Design review of a minibinder against a Steroidobacteraceae Xre/MbcA/ParS-like antitoxin

The target is an antitoxin Xre/MbcA/ParS-like toxin-binding domain-containing protein: MAADRADLKQLSPALLTKAVFRAVDQLNMTENLSSLLHMSAHEAAQLRAGERVLDPQREEWQGALQVVGLFRTIVEVLGSVERAKAWLGTPNETLGGRPADLLGTPDAGRVHRYLNSVRKHELRMPPPVRREH

The starting binder has 82 residues: MSKSKILHRLFGVPESPEEARQMAPLLANPFIKAKKKKNGGKISKKEVKKIKKEAEKIMDILPDDPEKGKKEAEKLFKKLEN

Predicted starting complex, target first:
Amino acid sequence: MAADRADLKQLSPALLTKAVFRAVDQLNMTENLSSLLHMSAHEAAQLRAGERVLDPQREEWQGALQVVGLFRTIVEVLGSVERAKAWLGTPNETLGGRPADLLGTPDAGRVHRYLNSVRKHELRMPPPVRREH
Amino acid sequence: MSKSKILHRLFGVPESPEEARQMAPLLANPFIKAKKKKNGGKISKKEVKKIKKEAEKIMDILPDDPEKGKKEAEKLFKKLEN
């Protein structure tokens, strides 16, 4: 996981920002952007509007790397963006909540460790909640 | 999902030569790493150069012909995984 982020550290702030937006929007985590990037809701709105740029010297840079790294890992493990989105949005009994909600909190490490455990042990991921139609 | 498709989902196509230059290592490096692992931790400098040149060609194609570049990226990952 950490080694896979080494290539991302060389990206310009603009390109990393593009990837962050695409990641959170595809994973249905748009509302979590500010917490994921360790910034205020106002600062996140400025970023979306192009009125602010990611600062490699602030905590937001590490948050951005983690978001893009998460996208690469979870989509690879689950096989699709749709399955990743469904898993992130479904309450998980082991984690005690929706993984998407935990990732922007001090408990984010629990989600990352869970995903790494699943990948290393090739354990079956819980199926997504079926749609009502 | 293949690594090339994941890269496309994250970044789209390069919108400039500068973006292509930044994205080429993202395409090449996971592939070099996978090939090295398959070969017992070793890969020749010649093969690394070949993979990097292939990635650069793909990134140069993508702005002008996204479908061709996407197909070439998928071929690269499929060919080198064998």

All structures and binding effects described here are computed, not measured.

The site is mostly helical. Binder Ile6, Leu10 and Phe11 cover a hydrophobic surface that includes target Leu11, Leu15, Ala19, Ala23, Val68, Phe71 and Val75. Alongside it, target Lys18, Arg22 and Gln26 hydrogen-bond to the backbone of the binder's first helix, while the second helix reaches target Asp4, Asp7 and Ser12. Each variant is made from, and compared with, the best design so far, called the parent.

1. If I6M+E15F is made, binding is predicted to be far poorer. In the parent, binder Ile6 rests against target Phe71, Arg72, Val75 and Glu76, and binder Glu15 forms a salt bridge with target Lys18. The variant has no reliable bound pose, so the change in shape and the loss of charge both remain possible causes.

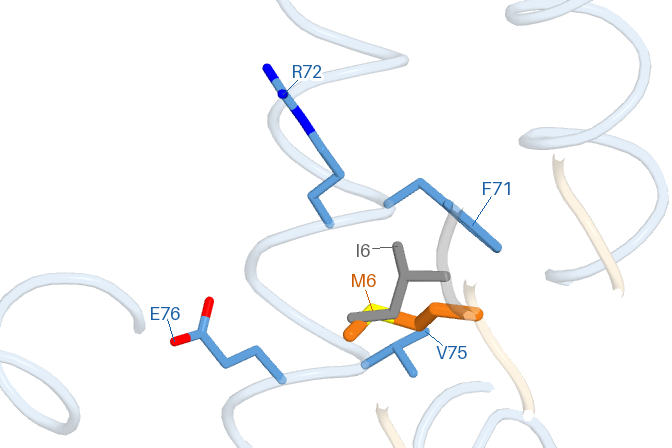
I6M beside target Phe71, Arg72, Val75 and Glu76, with the old side chain gray, the new one orange and target residues blue. Only one of the repeated predictions is pictured each time, with dashes for its possible hydrogen bonds; the discussion ignores those that don't recur across predictions.

2. Put simply, G12Q+Q22F is expected to make this binder stick far less tightly. Binder Gly12 only grazes target Arg22, whereas binder Gln22 hydrogen-bonds to target Ser12, which a phenylalanine side chain cannot do. Replacing glycine may also strain the loop, but the modelled complex is too uncertain to tell.

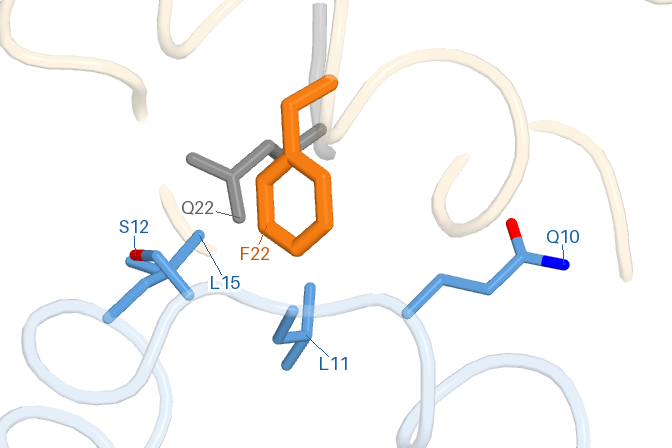
Q22F overlaid on the parent's pose, with target Gln10, Leu11, Ser12 and Leu15.

3. A quick pass on M1Y+F11D suggests that it hurts predicted binding badly. The parent sets Met1 against target Val75, and Phe11 against target Leu11, Leu15 and Ala19. The variant cannot be placed with confidence. Putting a carboxylate on that nonpolar patch is a plausible cause, though the two mutations are not separated.

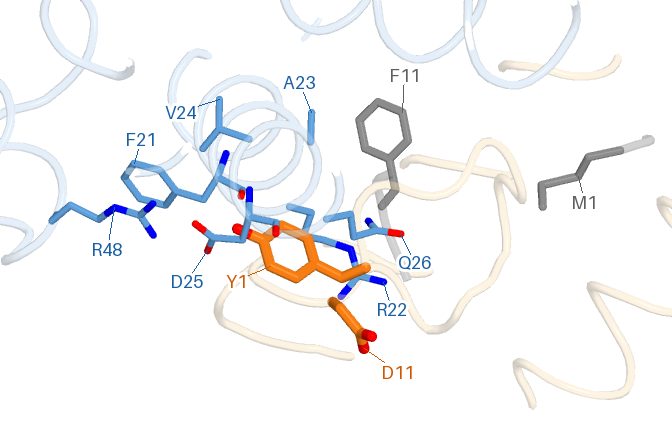
M1Y+F11D overlaid on the parent's pose, with target Phe21 through Gln26 and Arg48.

4. For the binder carrying R9M+F11L+E15D+Q22T, predicted association is strongly disfavored relative to the parent. Methionine lacks the polar group with which binder Arg9 can bond to target Gln26. The other mutations shorten side chains that reach target Leu15, Lys18 and Ser12. No dependable pose emerges to show which change matters.

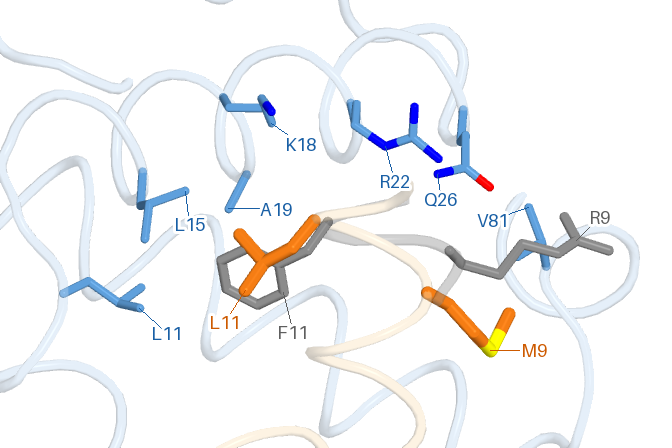
F11L and R9M with target Leu11, Leu15, Lys18, Ala19, Arg22, Gln26 and Val81.

5. If H8F+R9L+V13I+L76F is made, binding is expected to be better, and this variant becomes the parent. Binder Leu9 gives up arginine's side-chain hydrogen bond to target Gln26 but stays against target Phe71, and binder positions 8 and 9 keep their backbone hydrogen bonds. Binder Ile13 only brushes target Lys18, and binder Phe76 makes no lasting contact. Elsewhere, binder Met1 gains target Gly79 and Ser80, while binder Glu15 loses its salt bridge. Leucine may suit its aromatic neighbor, but the gain belongs to the set.

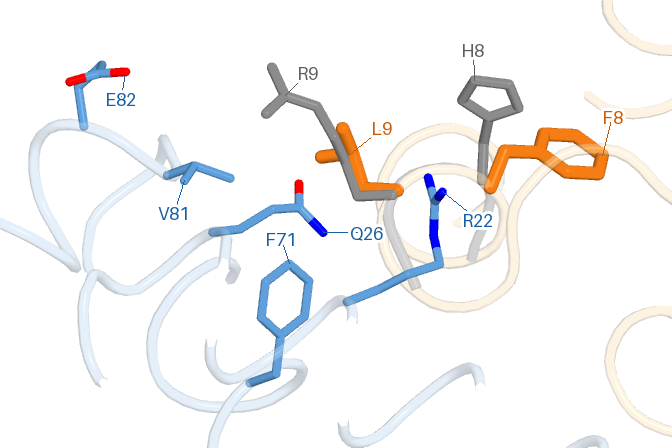
R9L and H8F with target Arg22, Gln26, Phe71, Val81 and Glu82.

6. Put simply, L9S+Q22A is predicted to leave the binder sticking about as before, so the parent stays. Binder Ser9 keeps the backbone bonds and the contact with target Phe71, and adds a hydrogen bond to target Gln26. Binder Ala22 loses the bond to target Ser12. Either both positions are tolerant or the effects offset each other.

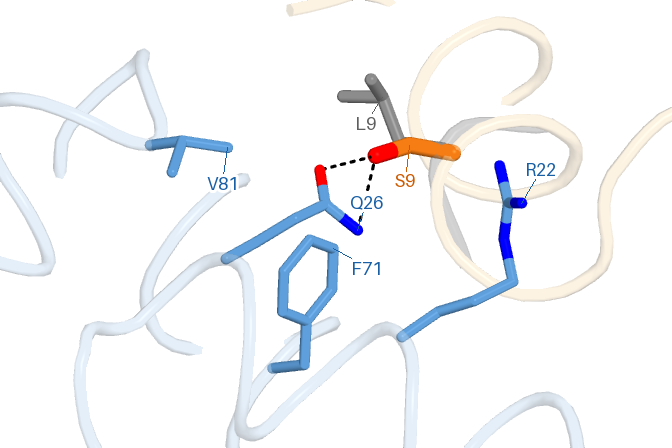
L9S with target Arg22, Gln26, Phe71 and Val81.

7. At a quick pass, P25K seems to help predicted binding, and it is carried forward. Neither residue at binder position 25 holds a contact with the target. However, binder Asn29 gains a hydrogen bond to target Asp7, and target Lys18 gains a bond to the backbone of binder Ile13 and recovers its salt bridge with binder Glu15. Removing a proline may let the second helix sit better, and lysine may complement the acidic start of the target chain.

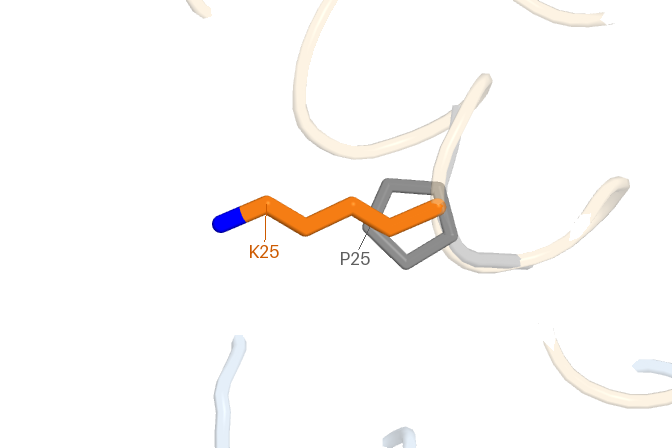
P25K, with no target residue near enough to draw.

8. For the binder carrying F8V+I13W, modelled association is far weaker than the parent's. Binder position 8 loses its backbone hydrogen bond to target Arg22, position 13 loses its own to target Lys18, and the salt bridge from binder Glu15 breaks. Valine's low helix propensity or tryptophan's bulk may displace the backbone that makes these bonds.

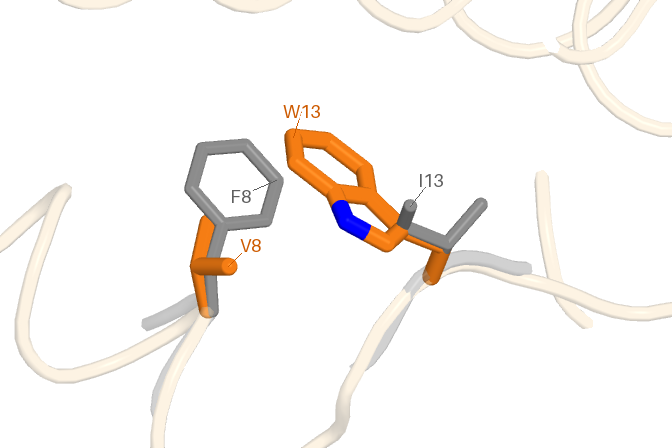
I13W and F8V, with no target residue near enough to draw.

9. If M1Y+L10T+N29Y+F77S is made, binding is expected to be poorer. Binder Tyr1 keeps methionine's partners, and binder position 77 stays off the interface. Binder Thr10 touches target Phe71 and Arg72 but no longer Val68, binder Tyr29 loses the hydrogen bond to target Asp7, and binder Ile6 slips off target Phe71 and Val75. Thinner hydrophobic coverage is a reasonable explanation, though no single mutation can be blamed.

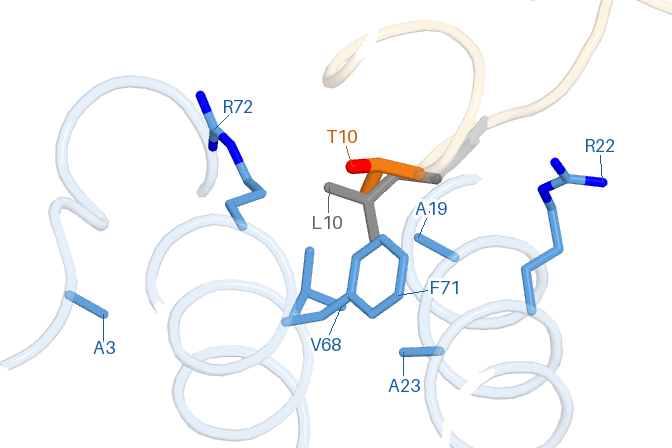
L10T with target Ala19, Arg22, Ala23, Val68, Phe71 and Arg72.

10. Put simply, G12W makes the modelled binder stick far less tightly. Binder Gly12 hardly contacts target Arg22, yet this mutation alone leaves no credible bound arrangement. The loop probably needs either the backbone angles that glycine allows or the room it leaves.

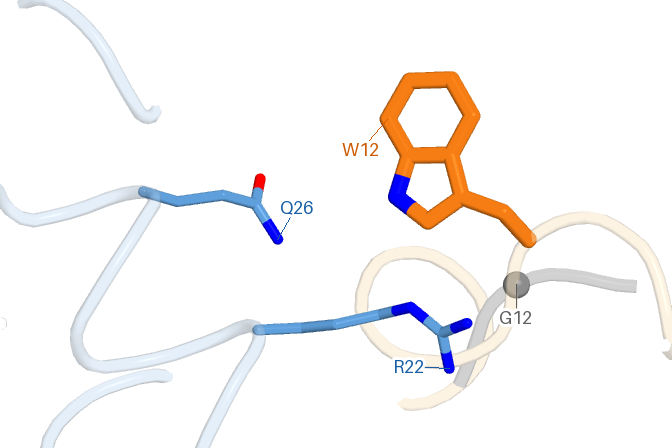
G12W with target Arg22 and Gln26.

11. A quick pass on Q22E finds it about neutral for predicted binding, and the parent is retained. Binder Glu22 keeps glutamine's hydrogen bonds to the side chain and backbone of target Ser12 and still lies against target Leu15, though no longer Leu11. Similar length and a shared ability to accept hydrogen bonds may explain the tolerance.

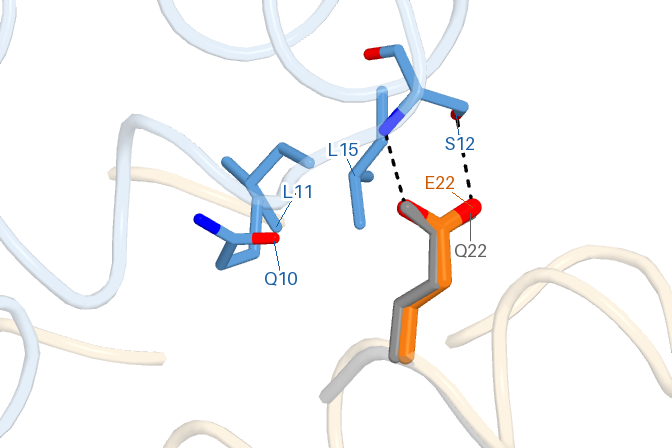
Q22E with target Gln10, Leu11, Ser12 and Leu15.

12. For the binder carrying M1Q+L10Q+E19W+L26R, computed association is heavily disfavored. Polar groups replace binder Met1, Leu10 and Leu26, whose partners include target Val75, Phe71 and Leu11, respectively. Tryptophan also removes the charge that pairs binder Glu19 with target Lys18. Any of these could contribute, and the pose is too uncertain to choose among them.

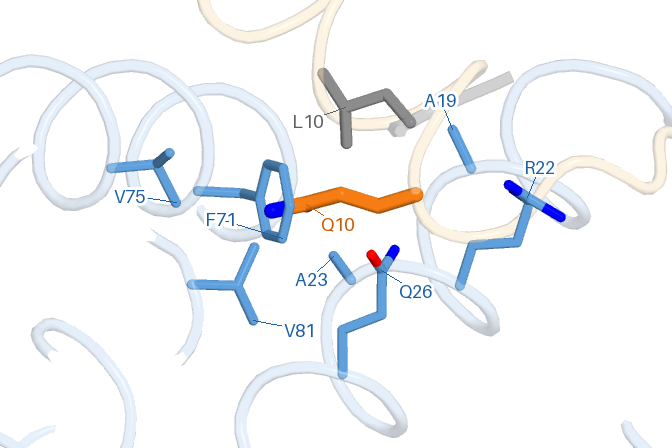
L10Q overlaid on the parent's pose, with target Ala19, Arg22, Ala23, Phe71 and Val75.

13. If K35A is made, binding is predicted to be poorer. Binder position 35 has no persistent target contact before or after. Binder Asn29 lets go of target Asp7 while binder Leu10 gains target Ala19 and Ala23, so the contacts offer no clear explanation. Weaker long-range attraction to the target's acidic residues is one possibility.

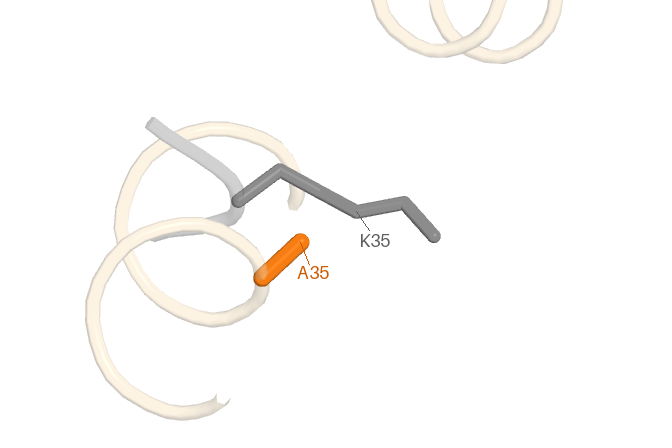
K35A, with no target residue near enough to draw.

14. Put simply, K3R+L9F+K33H+F77S is expected to leave the binder sticking much as before, and it is not adopted. Binder Phe9 leaves target Phe71 but spreads over target Ala23, Gln26, Leu27, Val75 and Val81. Binder Arg3 loses the salt bridge to target Glu76, binder His33 loses those to target Asp4 and Asp7, and binder Ser77 stays out of contact. Broader packing may compensate for the lost charge pairs.

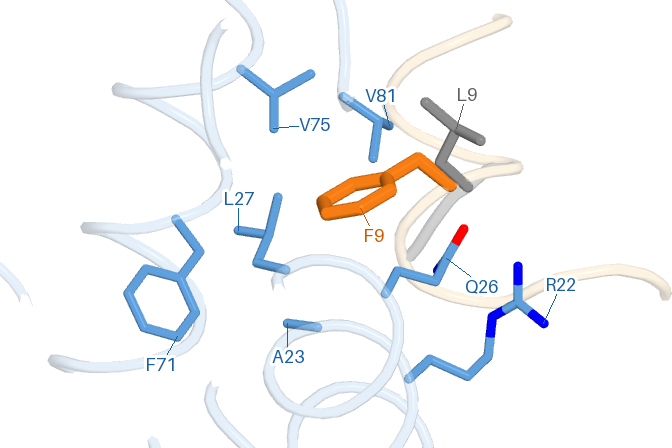
L9F with target Arg22, Ala23, Gln26, Leu27, Phe71, Val75 and Val81.

15. On a quick pass, M1R+L10D+F11Q+I13A seems to hurt predicted binding severely. The parent's Leu10 and Phe11 cover target Val68, Phe71, Leu11, Leu15 and Ala19, and the variant finds no convincing pose. Burying aspartate and glutamine there would probably be costly, although the other two mutations may add to the loss.

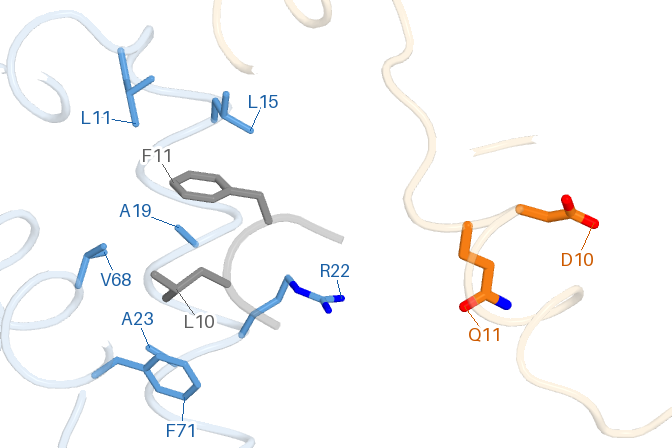
F11Q and L10D overlaid on the parent's pose, with target Leu11, Leu15, Ala19, Val68 and Phe71.

16. For the binder carrying Q22E+P30I, predicted association is favored over the parent, and both mutations are kept. Binder Glu22 again bonds to target Ser12, while binder Ile30 drops proline's contact with target Met1 and makes no stable one of its own. Binder Leu10 gains target Ala19 and Ala23, and binder Asn29 loses target Asp7, but the same shifts accompany K35A and so do not explain the gain. Since Q22E alone is neutral in this background, P30I appears to make the difference, perhaps by regularizing the second helix.

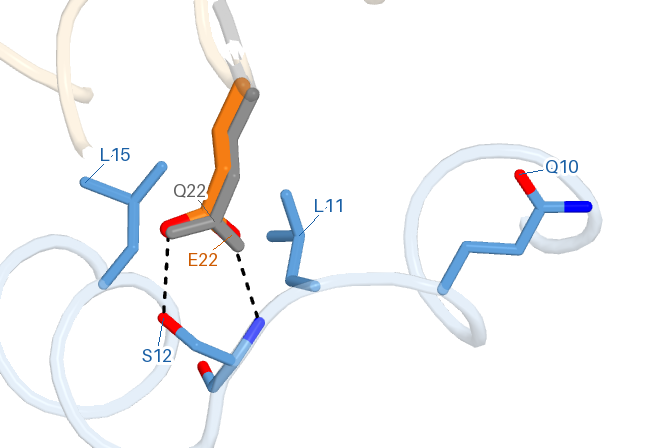
Q22E beside target Gln10, Leu11, Ser12 and Leu15.

17. If L10F+L26A is made, binding is expected to be much poorer. Binder Phe10 loses leucine's contacts with target Ala19 and Val68 and its backbone bond to target Arg22, and binder Ile6 and Leu9 come off target Phe71. Binder Ala26 no longer reaches target Asp7 or Leu11. The ring may be too large for its pocket, but the shortened side chain at position 26 could also matter.

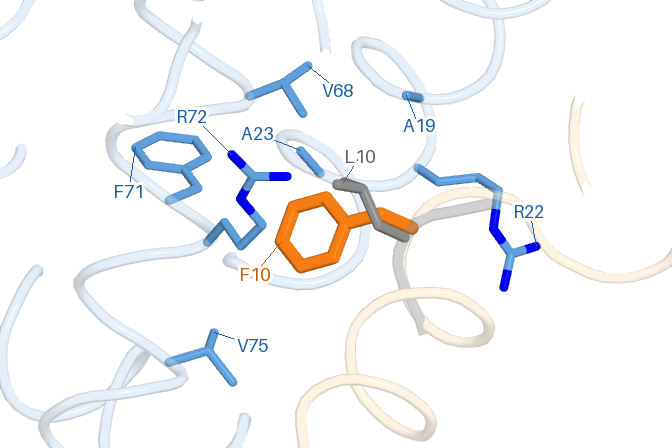
L10F with target Ala19, Arg22, Ala23, Val68, Phe71, Arg72 and Val75.

18. Put simply, M1E+K3A+L10F+E22D is predicted to make the binder stick far less tightly. Binder Phe10 again loses target Ala19, Val68 and the bond to Arg22. Binder Glu1 leaves target Val75 and Ser80, binder Ala3 cannot pair with target Glu76, and binder Asp22 bonds only to the backbone of target Ser12. The repeated pattern suggests that phenylalanine fits poorly at position 10, although it is not tested alone.

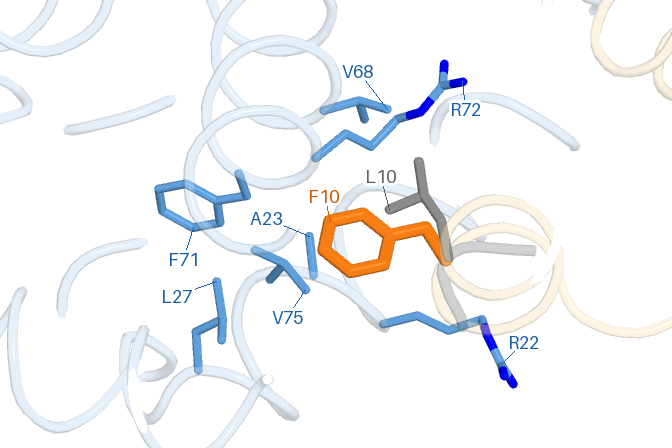
L10F with target Arg22, Ala23, Leu27, Val68, Phe71, Arg72 and Val75.

19. A quick pass on E15D suggests little change in predicted binding, and the parent stands. Binder Asp15 forms the same salt bridge with target Lys18 as glutamate does, so charge seems to matter more than length for this pairing.

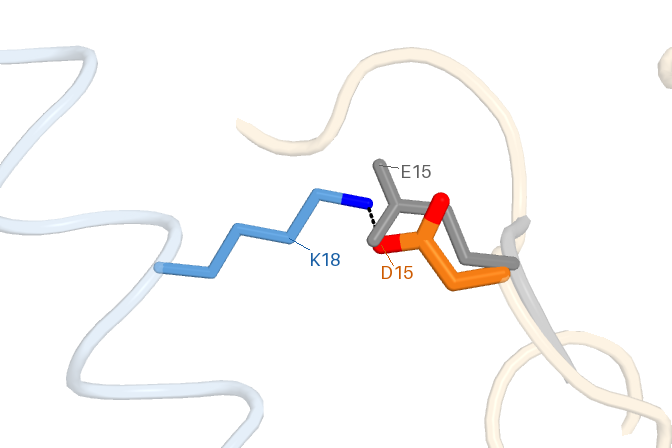
E15D with target Lys18.

The best design is variant 16, which carries H8F+R9L+V13I+Q22E+P25K+P30I+L76F. It is predicted to bind far better than the starting design, with a confidently modelled interface.

Its sequence is: MSKSKILFLLFGIPESPEEAREMAKLLANIFIKAKKKKNGGKISKKEVKKIKKEAEKIMDILPDDPEKGKKEAEKFFKKLEN

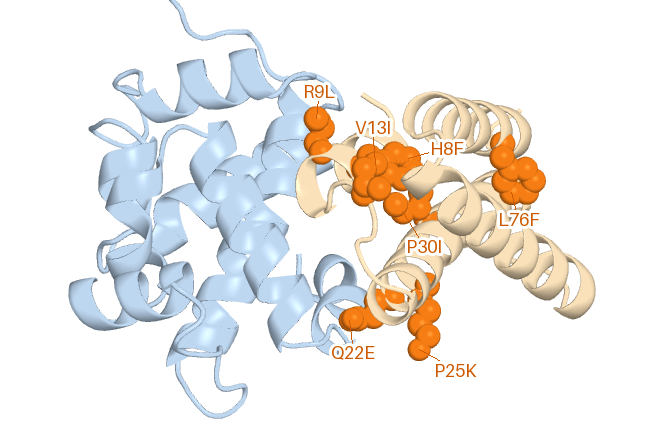
The final complex, with the target pale blue, the binder pale orange and side chains that differ from the start as orange spheres.

The predictions favor a hydrophobic center made of binder Ile6, Leu10 and Phe11, covering the target from Phe71 and Val75 across to Leu11 and Leu15, with binder Met1 and Leu26 at its edges. Every variant that alters this center fares worse, though always with other mutations present. Leucine looks the best fit at position 10, where both polar residues and phenylalanine are worth avoiding. Binder position 9 appears more permissive, accommodating leucine, serine or phenylalanine.

Around that center, the favored designs preserve the binder's backbone hydrogen bonds to target Lys18, Arg22 and Gln26, keep Gly12 and avoid tryptophan in that part of the loop. Binder position 15 can offer either acidic side chain to target Lys18, and position 22 can offer glutamine or glutamate to target Ser12. The predictions also favor replacing the prolines at binder positions 25 and 30 and retaining binder Lys35, even though none of these positions holds a target contact in the best design.